Interviewer: A tryptophan sits on a strand of this site, with acidic residues nearby. It belongs to the ribosomal silencing factor RsfS from Gammaproteobacteria, the target of a 74-residue minibinder.

The target sequence: MTKVERVREALEQAKADDIVVLDVRSLTDITDTMIVASGTSTRHVTSIGRKVDDALRAAGYKPQGVEGLGDGEWVLIDCADVITHVMHPKTRAFYALEKLWSEEFGAREDGRRERGPRR

The starting binder: SAEELRYRMVRLIYSMTKEFPDLVEDFRDLGVSEELIEELIEGFQSGLLEFIKALSRALREAREAERERERERQ

The two are predicted to dock like this:
């Protein structure tokens, strides 16, 4: 099971909404995959973030950092080649992370963006 | 190391992005017009993206330099 698959499974088990998986290898050297998901409250966002961190550690990965657990608006789990963002829906809409990365780096948007399991 | 720099870059981008909405709301509370608020938001998004592009190039160069030094030691 890949690192991406483990994150997606943890997100699903934690009942995260609107899971989007973005292959950003052609867009940046900072990471390979960005995963974005939503929680319904600050407490839910924090809970999802902790489950992702726990799942990665249980699988033998060590996230380099976890940001934002204190306020639960935007939790970032940096696991090097996979970065996961868990956000409240209003915060997610404000930053528009998927659109920013897709539009600015151009031609790979349509063929390279992954959404989680088909819904 | 290049990977330590990568991690510091991620934290910097997160910190900048997270702080910006609070700054915008403080300007609104002080009476700055919505027209100028929209200009601030667009400027931040555009500038942040150019910054991320530059950071990405710097990281690529740092990794290349590390690989070259490692090959010379072998």
């Amino acid at each position: 099971m890949t690192k991406v698959e483990r994150v997606r499974e943890a997100l699903e088990q934690a009942k995260a909404d609107d899971i989007v998986v973005l292959d950003v290898r052609s867009l940046t050297d900072i990471t390979d995959t960005m995963i974005v998901a939503s929680g319904t409250s600050t407490r839910h966002v924090t809970s999802i973030g902790r489950k992702v961190d726990d799942a990665l550690r249980a699988a033998g990965y060590k996230p380099q950092g976890v940001e934002g657990l204190g306020d639960g608006e935007w939790v970032l789990i940096d696991c090097a080649d996979v970065i996961t963002h868990v956000m409240h829906p209003k915060t997610r809409a404000f930053y528009a992370l998927e659109k920013l990365w897709s539009e600015e780096f151009g031609a790979r948007e349509d063929g390279r963006r992954e959404r989680g399991p088909r819904r | 190391s290049a990977e330590e720099l990568r991690y510091r870059m991620v934290r910097l981008i997160y910190s900048m992005t997270k702080e910006f909405p609070d700054l915008v709301e403080d300007f609104r509370d002080l009476g700055v017009s919505e027209e100028l608020i929209e200009e601030l938001i667009e400027g931040f998004q555009s500038g942040l993206l150019e910054f991320i592009k530059a950071l990405s190039r710097a990281l690529r160069e740092a990794r290349e330099a590390e690989r070259e030094r490692e090959r010379e030691r072998q």

How do they meet?

Designer: The binder's first helix crosses the target's strands, including that tryptophan, W74. Its second helix meets the target's D29 loop and the helix bearing L100 and W101. All structures and changes in binding here are computed, not measured.

Interviewer: Is the binder variant R11→K + R60→I predicted to improve on the start?

Designer: No, it's a step backward. On the first helix, lysine loses R11's salt bridge to target E67. On the second, isoleucine still touches target D29 but cannot pair with its charge. Losing these pairings probably explains the drop.

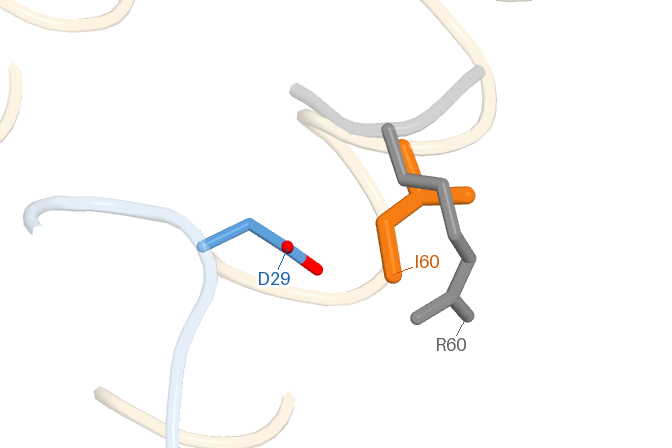
R60→I beside target D29, with the old side chain gray, the new one orange and target residues blue. In every panel, a dashed line is a polar contact in that particular model; some don't hold up in repeat predictions, and the text doesn't count them.

Interviewer: How would you tag the prediction for P21→R + L49→R: better, worse or tie?

Designer: Better, so this becomes the working design. R21 keeps proline's contacts with target F94 and Y95 and adds a salt bridge to E73, while binder F20 and V24 also reach F94. R49 retains only target F105. The new charge pair plausibly helps, though neither swap is tested alone.

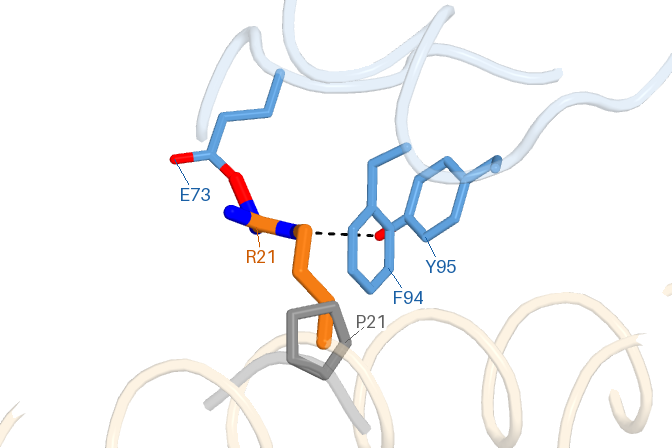
P21→R with target E73, F94 and Y95.

Interviewer: Would R6→L + M9→F + I13→Y be expected to bind less well than the working design?

Designer: Yes, far less well, and the binder cannot be placed reliably. All three first-helix positions lay near target I30. R6 also had a hydrogen bond to target Q64 and a salt bridge to D78, which leucine cannot supply. The added rings might crowd the site too.

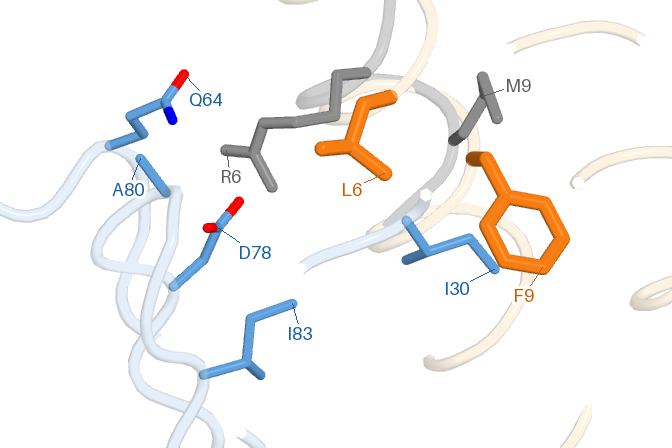
R6→L + M9→F near target I30, Q64 and D78.

Interviewer: How does R6→L + I52→L fare in the predictions?

Designer: Far worse, again without a dependable pose. I52, on the second helix, had rested against target W101, and leucine is a mild replacement. Suspicion therefore falls on the recurring loss of R6.

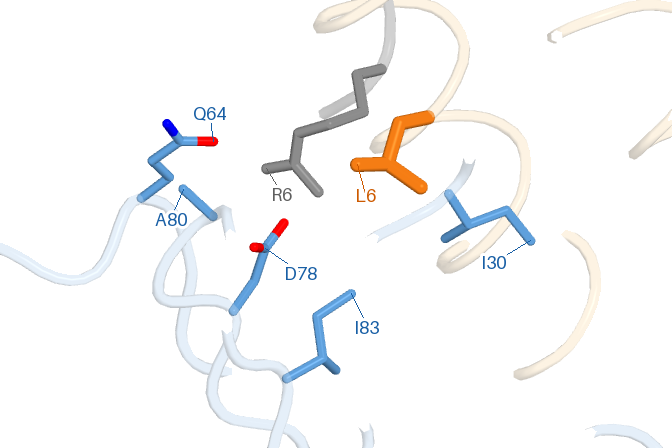
R6→L near target I30, Q64 and D78.

Interviewer: Is modelled binding impaired by R6→H + R63→M?

Designer: Yes, severely. Histidine stays against target I30 and A80, but loses Q64 and reduces the D78 salt bridge to a hydrogen bond. Methionine gives up R63's hydrogen bond to the target's D29 backbone. A shorter, mostly neutral histidine seems a poor substitute for arginine, though both swaps may contribute.

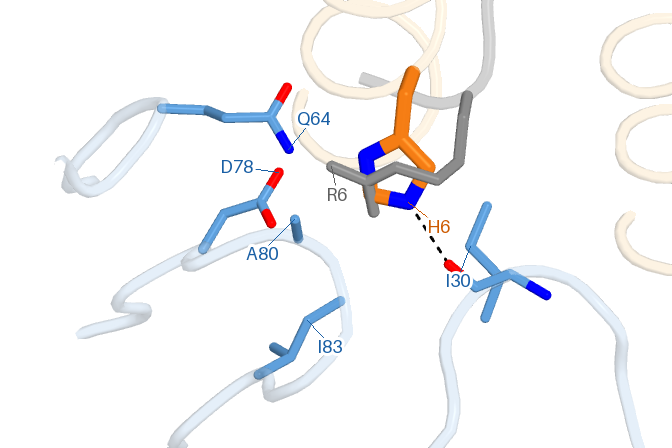
R6→H with target I30, Q64, D78 and A80.

Interviewer: Rank Y7→L + I52→M + S56→T against the working design. Which is predicted to bind more strongly?

Designer: The working design. Leucine lacks the hydroxyl of Y7 and loses the hydrogen bond to the target's Q64 backbone, along with contact at G65. T56 still bonds to target T28 but no longer to D29. M52 adds contact with target I30, apparently too little to compensate.

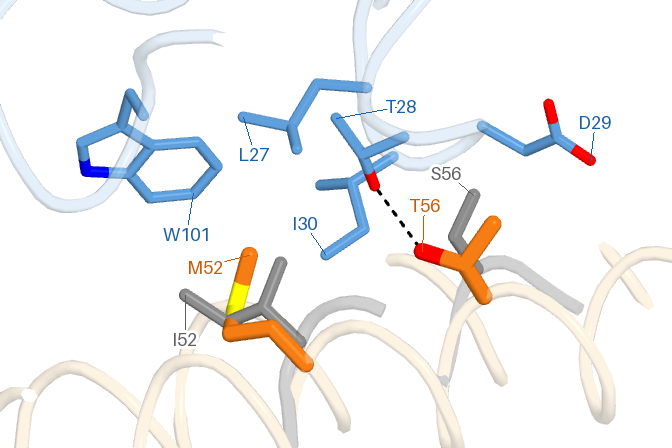
S56→T + I52→M with target T28, D29, I30 and W101.

Interviewer: Is E3→N + Q45→V a predicted improvement?

Designer: No, a setback. Position 3 only grazes target Q64 either way, and valine, on the second helix, merely brushes target L100. Elsewhere, hydrogen bonds from Y14 to target G68 and from S56 to target D29 disappear, but the swapped residues' own contacts explain little.

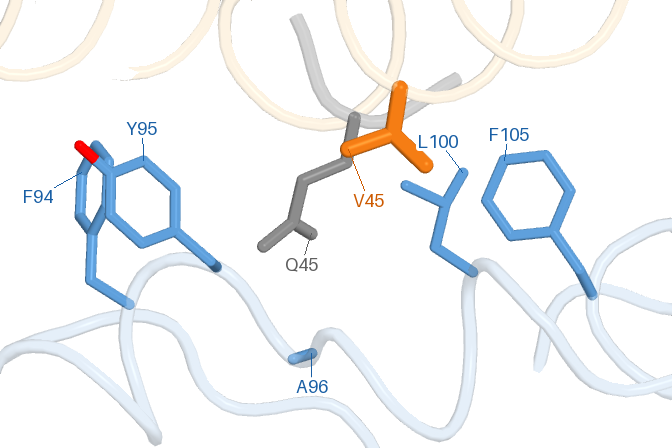
Q45→V near target F94, Y95 and L100.

Interviewer: Better, worse or tie for Q45→M + R63→M?

Designer: Worse, as computed. M45 settles against target L100, but M63 lets go of the target's D29 backbone, and the same Y14 and S56 bonds vanish. The added nonpolar contact seems not to cover those losses.

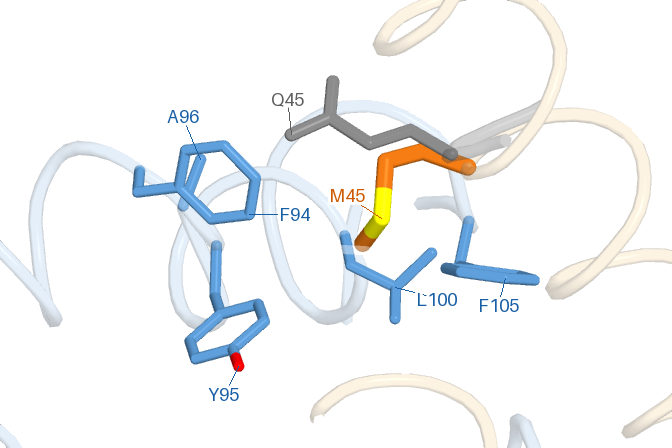
Q45→M near target F94, Y95 and L100.

Interviewer: Would Y14→Q + R21→Y bind less well?

Designer: Yes, less well by prediction. Glutamine keeps Y14's hold on target W74 and L76 but loses E67 and G68. Y21 bonds to the target's F94 backbone yet forfeits the E73 salt bridge. Either the missing ring at 14 or the missing charge at 21 could be responsible.

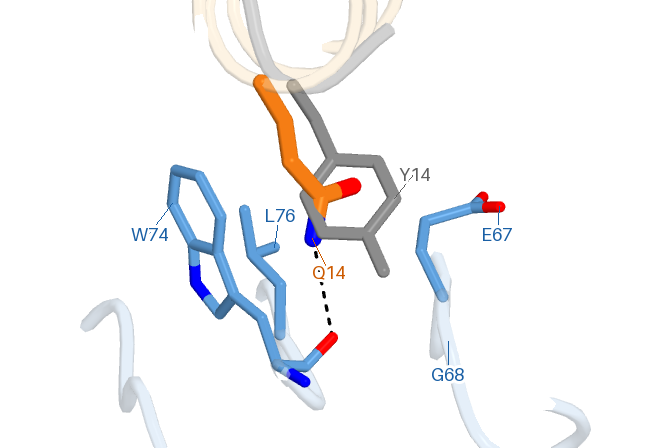
Y14→Q with target E67, G68, W74 and L76.

Interviewer: How does F20→Y + Q45→F + I52→V fare?

Designer: About equally in the model, so it isn't kept. Y20 loses steady contact with target F94, F45 only skims target L100, and the smaller V52 still reaches target W101. That combination appears tolerated without adding anything.

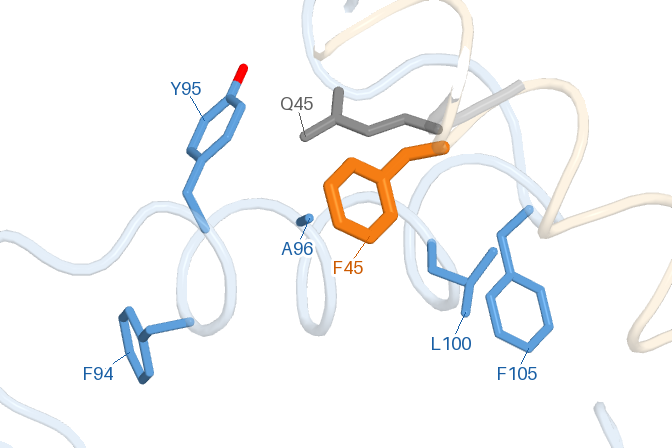
Q45→F near target F94, Y95 and L100.

Interviewer: Does S15→H + T17→M + Q45→F impair predicted binding?

Designer: Not at all; it's enhanced, and all three carry forward. H15 hydrogen-bonds to target E67, where serine had no steady partner. M17 keeps target W74 and Y95, extends to L97 and bonds to Y95 through its own backbone. F45 now lies against target F94 and Y95. It made no such contact in the previous step, so its fit probably depends on its neighbours.

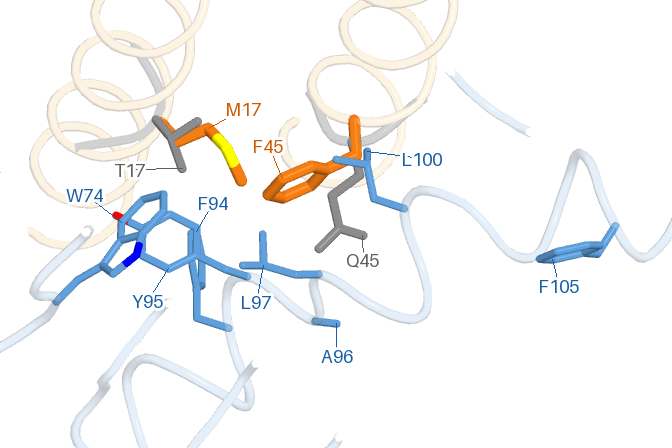
Q45→F + T17→M with target W74, F94, Y95 and L97.

Interviewer: Which is computed to bind more strongly, M17→Q + K18→R + R21→P or the new working design?

Designer: The working design. R18 preserves lysine's salt bridge to target D71 and contact with W74, so the cost likely lies elsewhere. Polar Q17 loses target L97, while proline gives up target E73, T91 and F94, keeping only Y95.

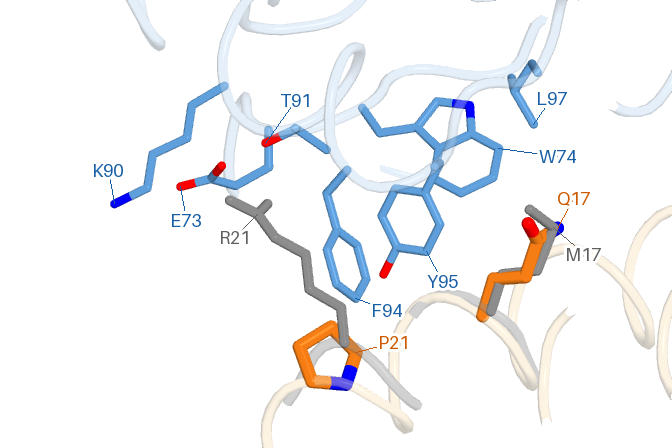
R21→P + M17→Q with target E73, F94, Y95 and L97.

Interviewer: Is R21→L + S56→H expected to be an improvement?

Designer: No, a large step backward. Leucine covers target F94 and Y95 but cannot make arginine's polar links to E73 and T91. The bulkier H56 trades its hydrogen bonds with target D29 for T28, and leans on I30 and F105. Disengaging from both acids may be what hurts.

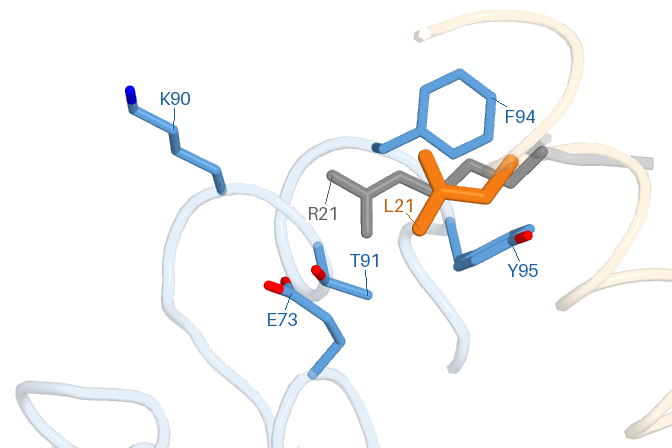
R21→L with target E73, T91, F94 and Y95.

Interviewer: What tag does the prediction give I13→L + F27→A?

Designer: Better, and both first-helix swaps join the working design. The contacts don't explain it: residue 13 still only grazes target I30, residue 27 has no steady target partner before or after, and binder M9 actually loses touch with I30.

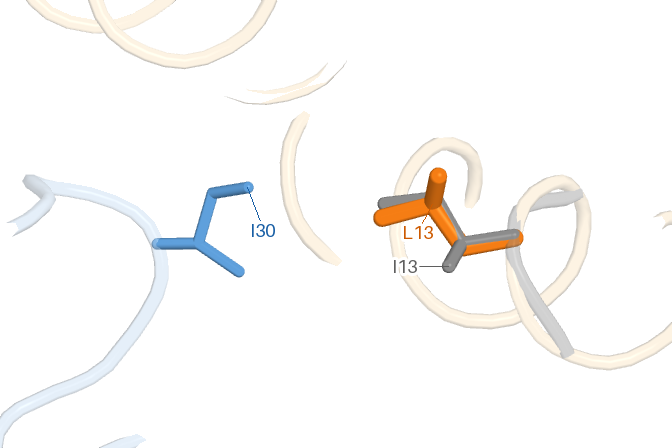
I13→L beside target I30.

Interviewer: Would R11→E + L59→P bind less well?

Designer: Yes, far less well, the prediction says. Glutamate puts a negative charge beside target E67, where arginine had a salt bridge. Proline loses L59's contacts with target D29 and I30, and may also distort the second helix.

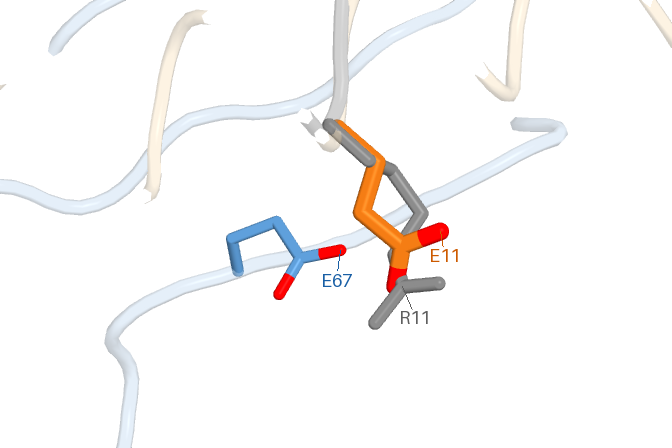
R11→E beside target E67.

Interviewer: How does V10→R + M17→W fare?

Designer: Far worse in the model, and the binder shifts. V10 had fitted against target L76, D78 and I83. Arginine there takes over the bonds to target Q64 and D78, while binder R6 moves toward target D29 and D32. W17 reaches target H85 and L100 but loses Y95. These larger side chains probably don't fit the earlier arrangement.

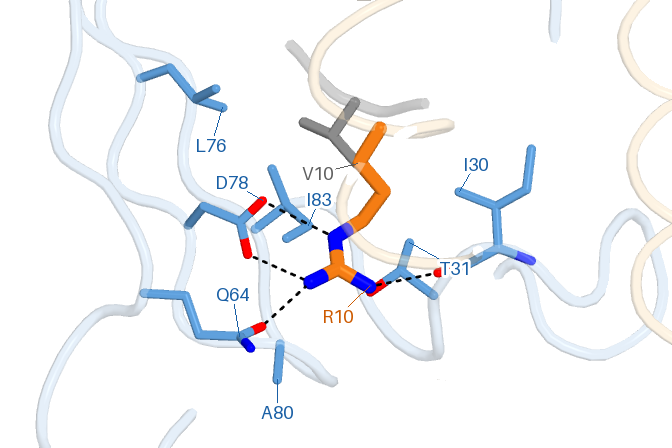
V10→R with target Q64, L76, D78 and I83.

Interviewer: Is computed binding impaired by L48→I + L55→M?

Designer: No, it's preserved, and the working design stays as it is. On the second helix, I48 draws back from target L100, and M55 loses a faint touch with target I30. Neither contact seems decisive.

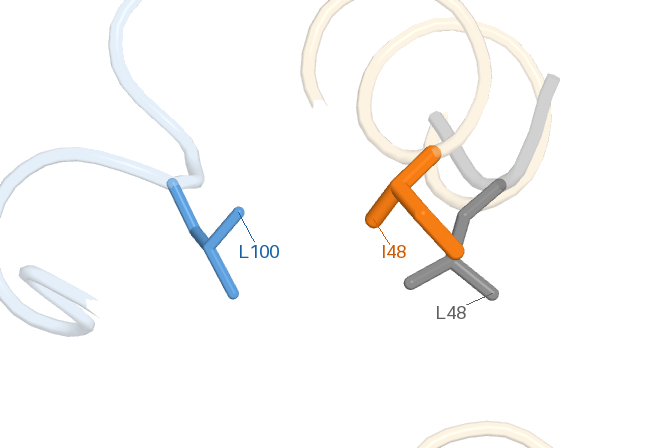
L48→I beside target L100.

Interviewer: How does Y14→R + M17→I + R49→L rank against the working design?

Designer: The working design is predicted to bind far more strongly. R14 keeps tyrosine's partners, but neighbouring H15 loses its bond to target E67. Branched I17 falls short of target L97 and loses the hydrogen bond to Y95. R49 had by now formed a salt bridge with target E103, which leucine cannot. The blame may well be shared.

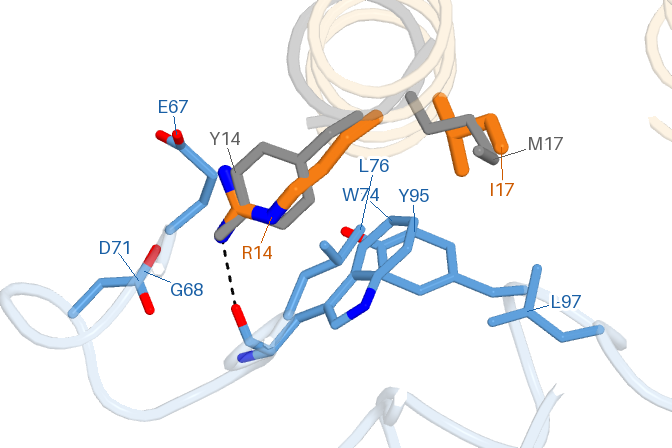
Y14→R + M17→I with target E67, W74, Y95 and L97.

Interviewer: Which design comes out best overall?

Designer: The one carrying I13→L + S15→H + T17→M + P21→R + F27→A + Q45→F + L49→R. It is predicted to bind far better than the start, with a confidently modelled interface.

Its sequence: SAEELRYRMVRLLYHMMKEFRDLVEDARDLGVSEELIEELIEGFFSGLREFIKALSRALREAREAERERERERQ

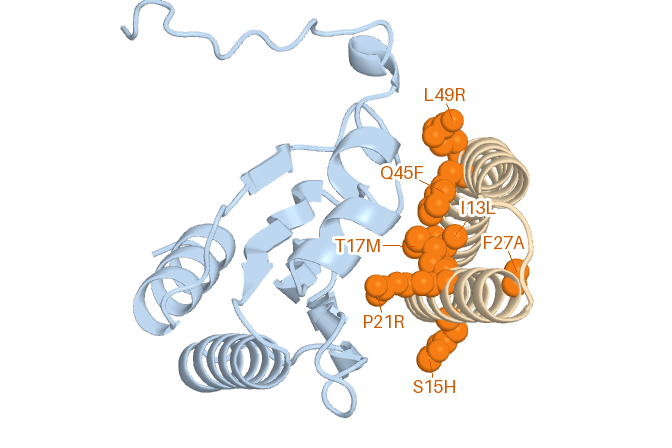
The final complex, with the target pale blue, the binder pale orange and side chains that differ from the start as orange spheres.

Interviewer: So what does this target want from a binder?

Designer: The predictions favor positive charges facing its acids. Binder R6 pairs with target D78, and every variant replacing it fares far worse, though always alongside other swaps. Binder R11, K18, R21, R49 and R60 meet target E67, D71, E73, E103 and D29 respectively.

Between those charges, they favor nonpolar side chains of fitting size: a small valine at 10 against target L76 and I83, tyrosine at 14 on target W74, flexible methionine at 17 reaching target L97, and, in this setting, phenylalanine at 45 beside target F94 and Y95. Hydrogen bonds complete the interface, from binder Y7 and H15 to the target's strands and from S56 and R63 to its D29 loop.

They disfavor trading those polar links for nonpolar contact, placing an acid opposite target E67, putting proline at binder position 59, and enlarging positions 10 and 17 together.